# Side-chain swaps in a minibinder against expansin

The target was an expansin from Mesangiospermae.

Target sequence: MATRFVLLLILVSIASEYDGAAAATWSSAHATFYGGSDASGTMGGACGYGNLYNDGYGINNAALSTALFNSGKSCGACYQIVCDSRKVPQWCLKGTYITITATNYCPPNNNLPSDNGGWCNPPRQHFDMSQPAYEKIAIYRAGIVPILYRR

Starting minibinder sequence: EILGYLVVEYFDEGKRYVLVISPEGNIVYEIEFDPRTKIVTIYDVEEDKTYTFNTKSREFREYLRELQ

Predicted starting complex, target first:
Amino acid sequence: MATRFVLLLILVSIASEYDGAAAATWSSAHATFYGGSDASGTMGGACGYGNLYNDGYGINNAALSTALFNSGKSCGACYQIVCDSRKVPQWCLKGTYITITATNYCPPNNNLPSDNGGWCNPPRQHFDMSQPAYEKIAIYRAGIVPILYRR
Amino acid sequence: EILGYLVVEYFDEGKRYVLVISPEGNIVYEIEFDPRTKIVTIYDVEEDKTYTFNTKSREFREYLRELQ
Repeated sequence: MATRFVLLLILVSIASEYDGAAAATWSSAHATFYGGSDASGTMGGACGYGNLYNDGYGINNAALSTALFNSGKSCGACYQIVCDSRKVPQWCLKGTYITITATNYCPPNNNLPSDNGGWCNPPRQHFDMSQPAYEKIAIYRAGIVPILYRR
Repeated sequence: EILGYLVVEYFDEGKRYVLVISPEGNIVYEIEFDPRTKIVTIYDVEEDKTYTFNTKSREFREYLRELQ
């Protein structure tokens, strides 16, 4: 069976202590959402992209916290994101992953604690995703979910 | 990806974790490996069963043979 063969390959990799043959290690972050259910509020982000609807990336985008934004150098980069089902299985939707384009900056909010509303405050790694992109991996009611990402 | 499966590997608290996600989007295995003890734990979601091995053991080698 393919499922058992995939497990076999992974366990051989672990026993030999390699990081898997083809994949970079994924990193931890958190995700919220913005911009409304049609992502219309995500247009005109800090990266200077205008109308994202026209290029096929239009609704799958994110604003990155300071720790990820890299002073604008992350603009246009694509990230694969999965909901961290080990930590919050009740909030994660099925799906292999979503790819988002970094289009905007999520600034710190010094009026809020970093763990309660100030989700983008340094040093937090945070993706404020377009709502449609977020809803492909997580339940809306969760509001914020832990995620694993890869650039 | 391996055969349409997404393999999500990351480190947390000095241990290696792997989530194996089927093409349908379901987690099928949750794997934890402690490189200090060489203990691997495999949770098979479909069976709802956990297997624990030392990766240097004969029992682990036999388990791997059964997966073939």

All structures were modeled, and the effects on binding are computed estimates that have not been tested by experiment.

## Design 1: R16E

The first swap reversed the charge of R16, a residue on the binder's second strand that grazed target S13, I14, Y18 and D19. Predicted binding was about the same, and the starting design remained the parent. The glutamate only brushed target I14, suggesting that this peripheral position contributed little with either charge.

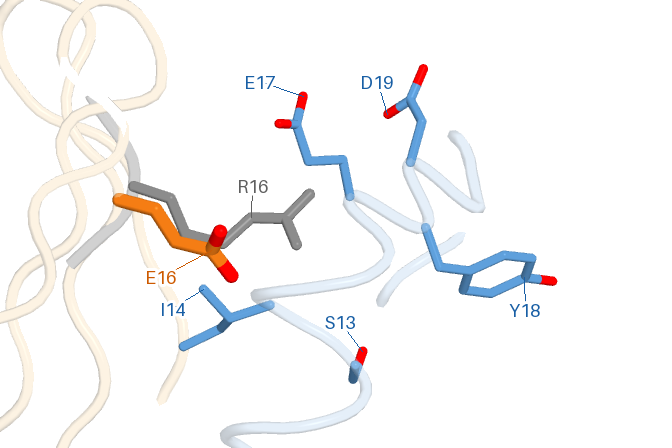
R16E near target S13, I14 and E17–D19, with the old side chain gray, the new one orange and target residues blue, as in all close-ups. Throughout, dashed lines are the polar contacts of just the one model drawn; the description keeps to bonds found in a majority of the models.

## Design 2: E66A

E66, in the binder's helix, formed a backbone hydrogen bond to target R4. Trimming it to alanine made no appreciable difference to the prediction, and the swap was not kept. The bond survived, as expected for a contact that needed no carboxylate.

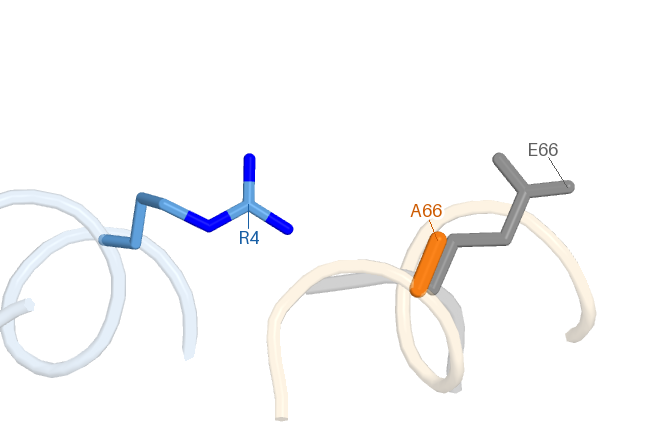
E66A beside target R4.

## Design 3: S22M, V40Y and F60M

In the parent, loop residue S22 had no consistent contact with the target, V40 on the fourth strand grazed target L11, and helix residue F60 packed against that same leucine. Swapping all three brought a large predicted loss, and they were discarded. The model could not place the binder reliably, so no new contacts could be read. A bulky tyrosine may have crowded the region around target L11, but the swaps could not be judged separately.

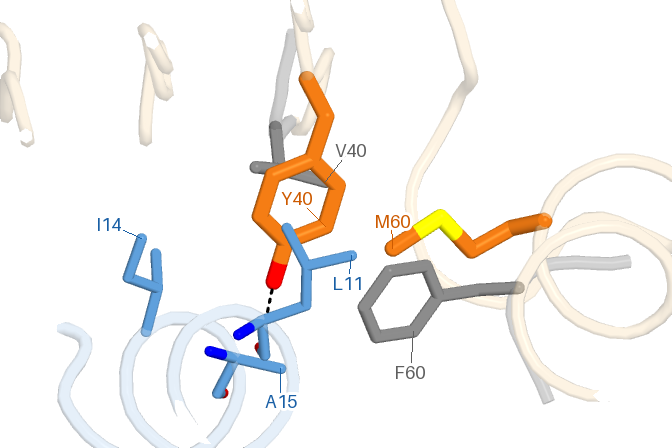
V40Y and F60M with target L11, I14 and A15.

## Design 4: F60V

Here F60 alone was changed, exchanging the ring that lay against target L11 for a small branched side chain. This design came out behind in the prediction and was dropped. Valine made no lasting target contact, and binder I31 shifted from target L11 to I10. A new salt bridge from binder K56 to target E17 apparently could not compensate for leaving the leucine less well covered.

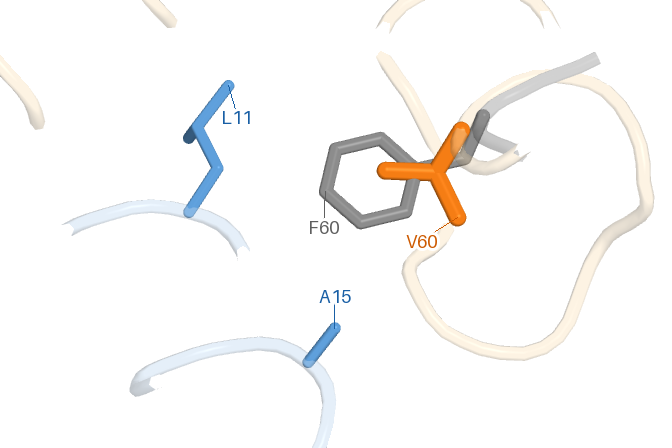
F60V with target L11 and A15.

## Design 5: Y17F

Y17, on the second strand, packed against target R86, and this swap removed its hydroxyl. The design was level with the parent in the prediction and did not replace it. Phenylalanine lay against the arginine too, so the ring seemed sufficient for that contact.

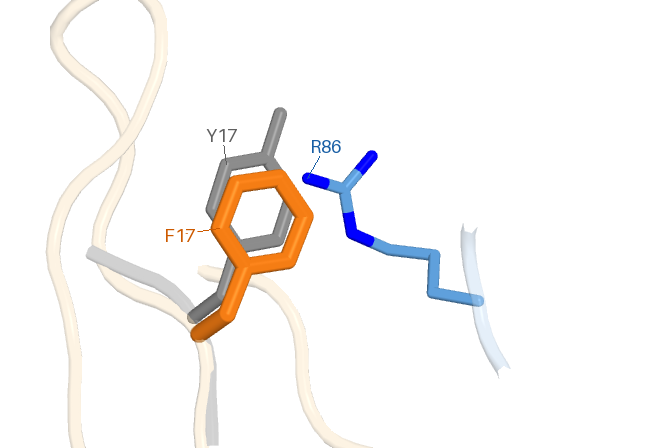
Y17F beside target R86.

## Design 6: E9R

E9, on the first strand, was hydrogen-bonded to target W26, backbone to backbone. With arginine in its place, the design was predicted to bind better and became the parent. The backbone bond remained and no new contact explained the gain. A positive charge may have been more welcome than a negative one near target D19.

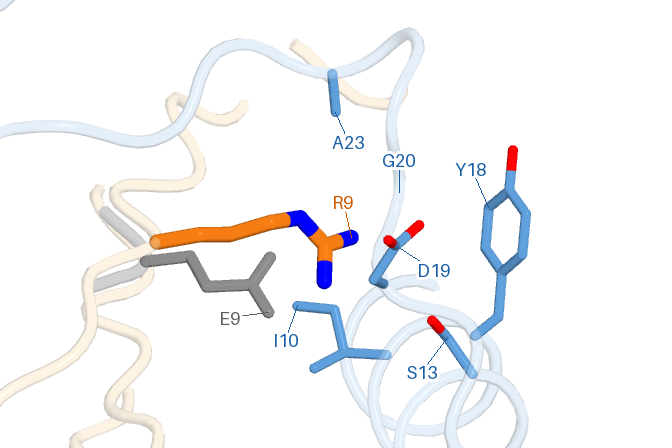
E9R with target I10, S13, Y18, D19, G20 and A23.

## Design 7: Y63F

The helix residue Y63 rested on target L11. Changing it to phenylalanine left predicted binding essentially unchanged, and the parent was retained. The ring still covered the leucine, a nonpolar contact with no evident use for a hydroxyl.

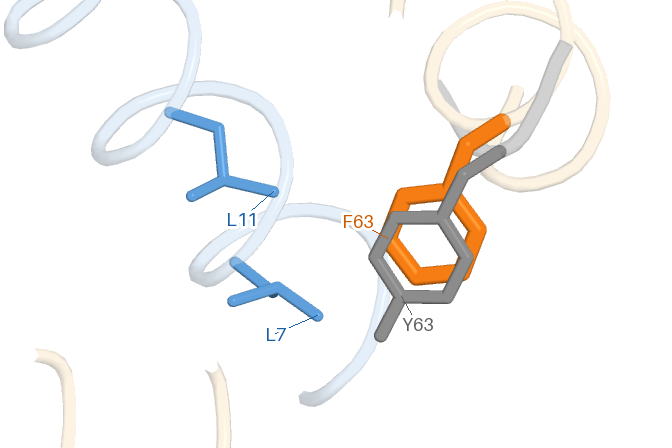
Y63F with target L7 and L11.

## Design 8: V8I, R9Q and N26R

On the first strand, V8 packed against target W26 and L148, while R9 made the backbone bond to W26. Loop residue N26 only skimmed target G95. Together the swaps produced a predicted loss and were rejected.

Isoleucine touched target W26 and V82 but no longer L148, glutamine kept the backbone bond, and the new arginine still only skimmed G95. Either the altered packing or the removal of the favorable R9 could have been responsible.

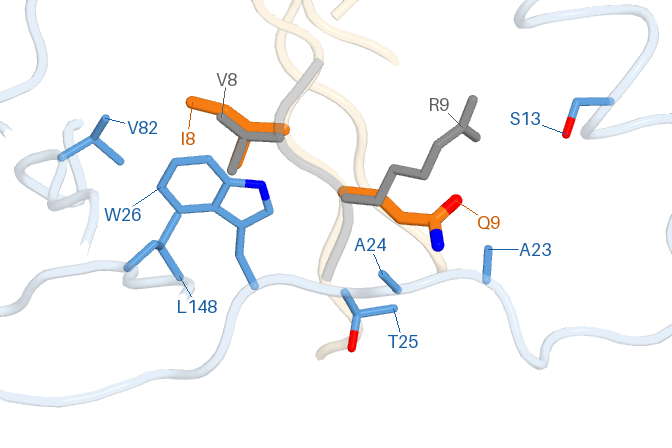
V8I and R9Q with target S13, A23–W26, V82 and L148.

## Design 9: V8L

V8, seated against target W26 and L148, was next lengthened to leucine. The design fell far behind in the prediction, so valine stayed. Leucine kept both partners and also reached target V82, so lost contacts could not account for the result. The site may have been too tight for an extra carbon, which would also fit design 8, and leucine favors a strand less than valine does.

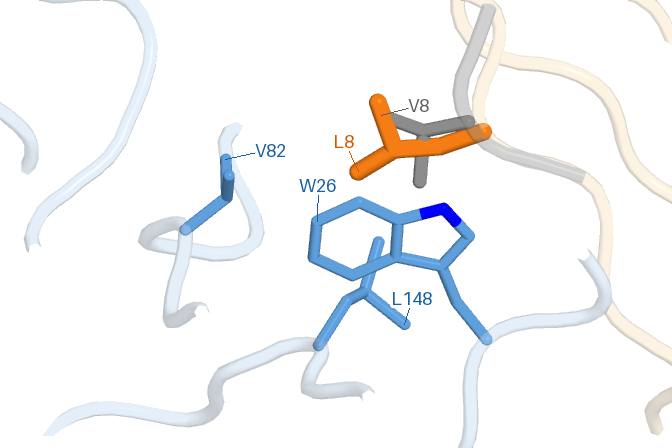
V8L with target W26, V82 and L148.

## Design 10: I2Y, Y17Q and V20M

I2, in the binder's N-terminal loop, packed against target V6. On the second strand, Y17 lay against target R86, and V20 lightly touched target V6 and I10. The combination was predicted to bind worse and was set aside.

Tyrosine added target L9, and methionine spread over target T3, V6, L7 and I10. Glutamine hydrogen-bonded to R86, but binder Y10 lost its hydrogen bond to that arginine, D12 lost its salt bridge to it, and V8 left target L148. Disruption around R86 may have outweighed the broader packing on the target helix, although no swap was isolated.

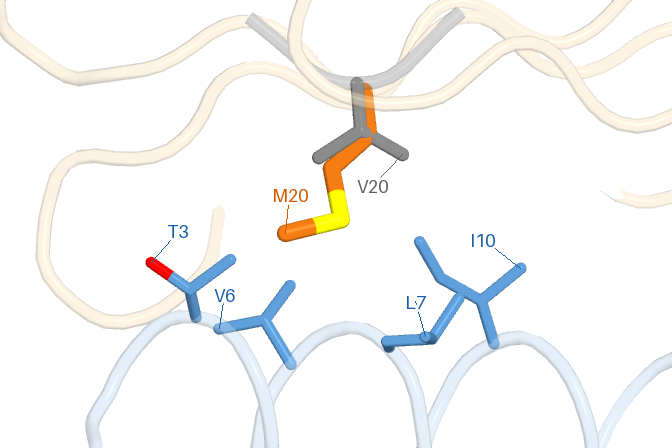
V20M with target T3, V6, L7 and I10.

## Design 11: Y10F, E30D and I42L

Y10, on the first strand, packed against target W26 and L148 and hydrogen-bonded to R86. E30, on the third, grazed target S85, and I42, on the fourth, contacted target L7 and L11. A predicted loss followed these swaps, and none was retained.

Phenylalanine packed against all of the tyrosine's partners but lacked its hydrogen bond, while aspartate just brushed R86. Leucine held only target L7, and binder I31 lost both L7 and L11. The missing bond and the thinner helix packing were both plausible causes.

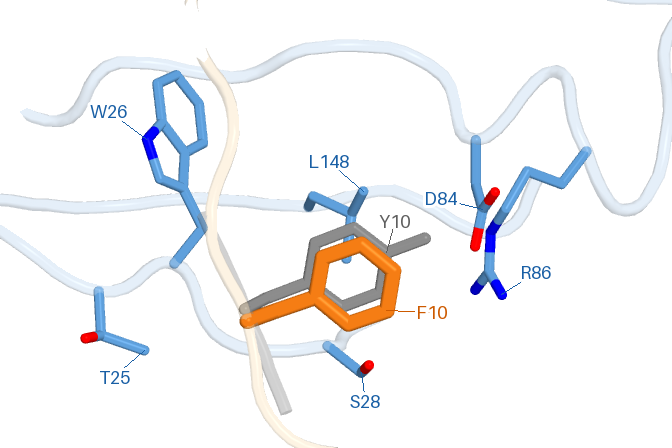
Y10F with target T25, W26, S28, D84, R86 and L148.

## Design 12: I2M, I42V and Y63F

All three positions faced the target helix: I2 touched its V6, I42 its L7 and L11, and Y63 its L11. The design came out ahead in the prediction, and the swaps passed together into the new parent.

Methionine extended across target V6, L9 and I10, valine and phenylalanine preserved the earlier contacts, and binder F60 gained target A15. Because Y63F had been neutral alone, the gain probably involved the flexible methionine, the smaller valine or both fitting this nonpolar surface more closely.

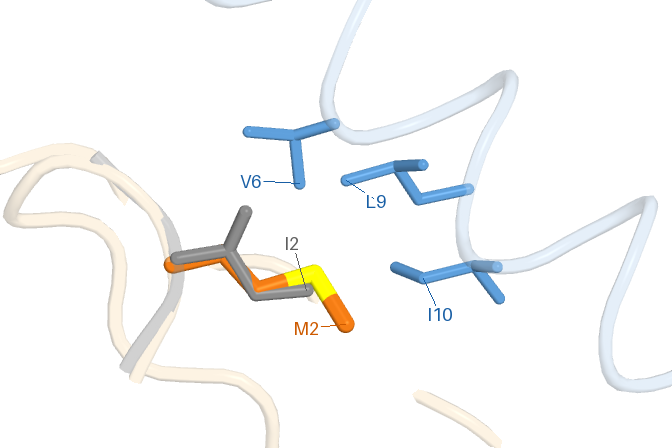
I2M with target V6, L9 and I10.

## Design 13: G25F

G25, in the loop after the second strand, made a backbone hydrogen bond with the backbone of target T96. Phenylalanine here was predicted to bind worse and was not adopted. Its ring packed against target Y97, but the bond disappeared. Glycine can adopt backbone angles that strain other residues, and the loop may have needed that freedom.

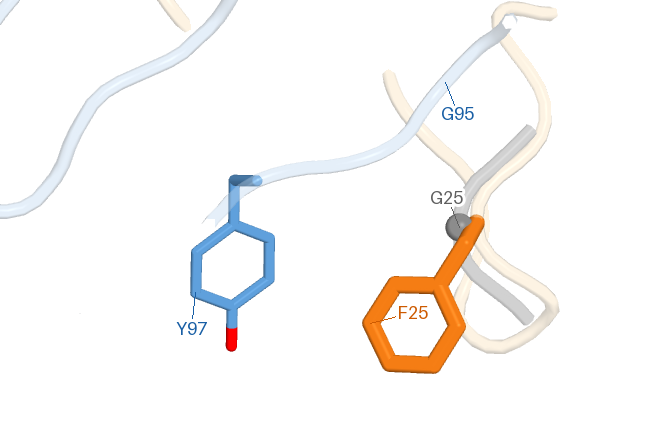
G25F with target G95 and Y97.

## Design 14: L64I

L64, in the binder's helix, packed against target L8 and L11. Its isomer isoleucine gave neither a predicted gain nor a loss, and the parent stood. Both contacts persisted, suggesting that either branching pattern could serve.

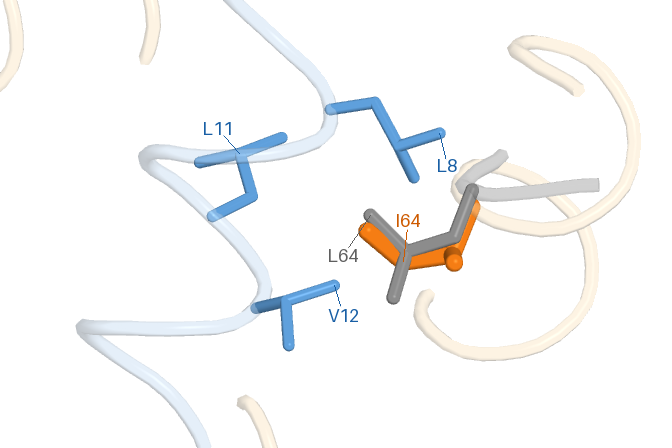
L64I with target L8, L11 and V12.

## Design 15: R16E

The charge reversal was repeated in the current parent, where R16 only grazed target D19. Again the prediction hardly moved, and arginine was kept. Glutamate brushed target I14 and G20, and binder R9 gained a hydrogen bond to target S13, without evident benefit.

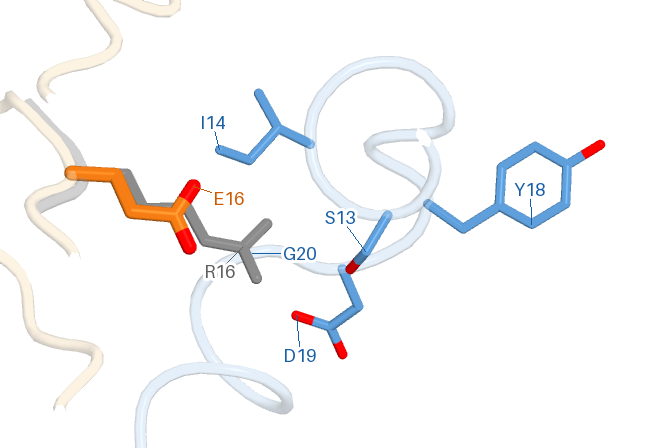
R16E with target S13, I14, Y18, D19 and G20.

## Design 16: R16E, V40I and L64I

R16 lay at the edge of target D19, V40 lightly touched target L11 and I14, and L64 packed against target L8 and L11. Changed together, they put the design behind in the prediction, and it was abandoned.

E16 grazed target I14, I40 packed against it, and I64 kept the leucine's partners. Some contacts formed elsewhere, but binder F33 lost target E17 and binder T55 lost target A15. Since R16E and L64I had each been neutral on this parent, extra bulk at position 40 was the likeliest cause, though the swaps may have interacted.

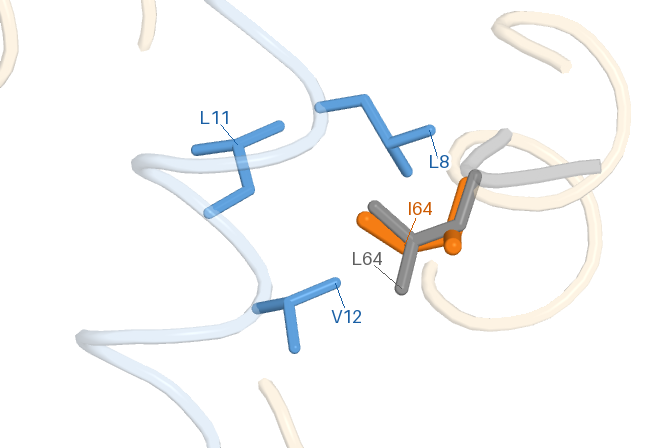
L64I with target L8, L11 and V12.

## Design 17: I27V

I27, in the same loop as G25, packed against target G95. Shortening it to valine yielded a predicted gain, and this design became the parent. Valine itself merely grazed target S85, but binder L6 and I21 now packed against target T96, with L6 leaving W26, and binder N26 met target K94. The smaller side chain may have let these neighbors settle against the target loop.

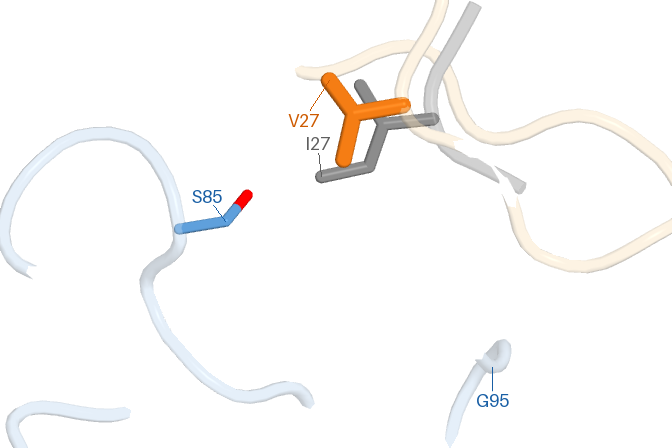
I27V with target S85 and G95.

## Design 18: E24Y

E24, also in this binder loop, made only glancing contact with target K94. With tyrosine there, the design was predicted to bind much worse, and the swap was rejected. The ring found no stable partner, and the newly formed packing of binder L6, I21 and N26 against target T96 and K94 vanished. The loop may have been displaced by the ring or deprived of an attraction between glutamate and lysine.

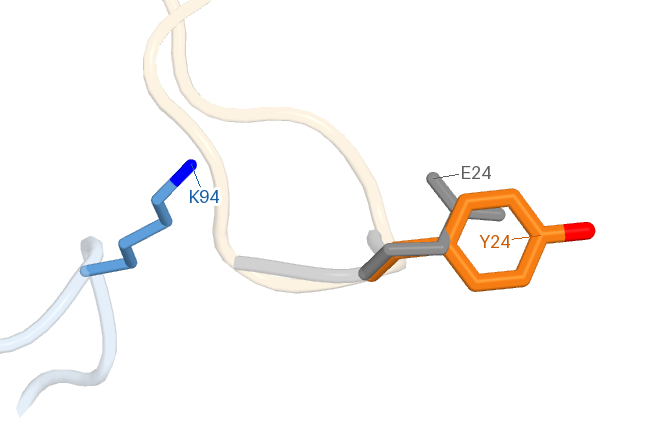
E24Y near target K94.

## Design 19: G25F

Phenylalanine was tried again at G25, whose backbone in this parent bonded to that of target G95. This time the predicted loss was large, and glycine remained. The ring again reached target Y97 at the expense of the backbone bond. Binder L6 and I21 also left target T96, so the greater penalty may have reflected undoing the fit that came with I27V.

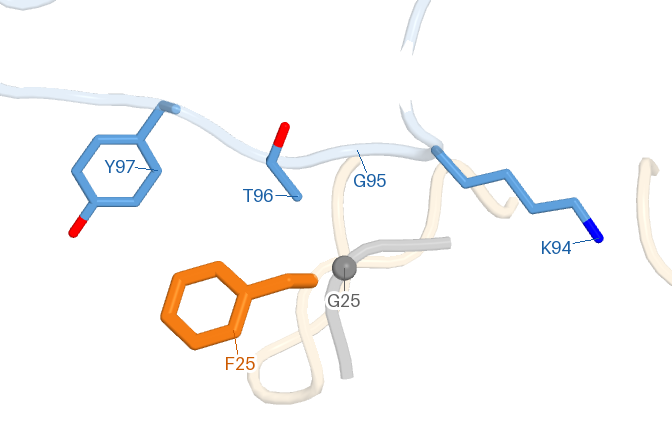
G25F with target K94, G95, T96 and Y97.

## The final design

Design 17 was the best overall, carrying I2M, E9R, I27V, I42V and Y63F. It was predicted to bind far better than the starting design, and its interface was modeled with confidence.

Final sequence: EMLGYLVVRYFDEGKRYVLVISPEGNVVYEIEFDPRTKIVTVYDVEEDKTYTFNTKSREFREFLRELQ

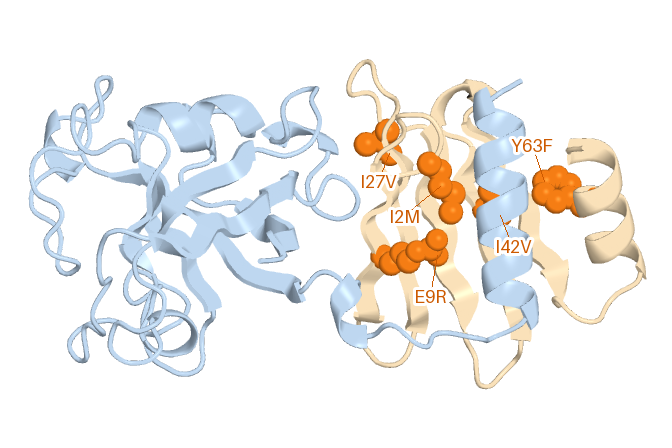
The whole final complex, with the target pale blue, the binder pale orange and the side chains that differ from the start as orange spheres.

## What this target wants from a binder

The predictions favored nonpolar coverage of the target's N-terminal helix, from V6 to A15. Binder M2, I31, V42, F60, F63, L64 and L67 supplied much of it. Position 60 did better with phenylalanine than valine, whereas 63 accepted either tyrosine or phenylalanine and 64 either leucine or isoleucine. Both designs that enlarged V40 fell behind, though each carried other swaps.

Against target W26 and L148, the predictions favored a compact valine at binder position 8, followed by arginine at 9, whose backbone paired with W26. Target R86 appeared best served by a hydrogen-bonding tyrosine at 10, aspartate at 12 and an aromatic ring at 17, although the evidence for each preference was indirect or came from combined swaps.

Facing the target's K94–Y97 loop, the predictions favored glutamate at binder position 24, glycine at 25 and valine at 27. The clearest changes to avoid were aromatic side chains at 24 or 25 and leucine at 8. Charge at 16 and 66 mattered little, and added contacts brought no predicted benefit when they came at the cost of established hydrogen bonds and packing.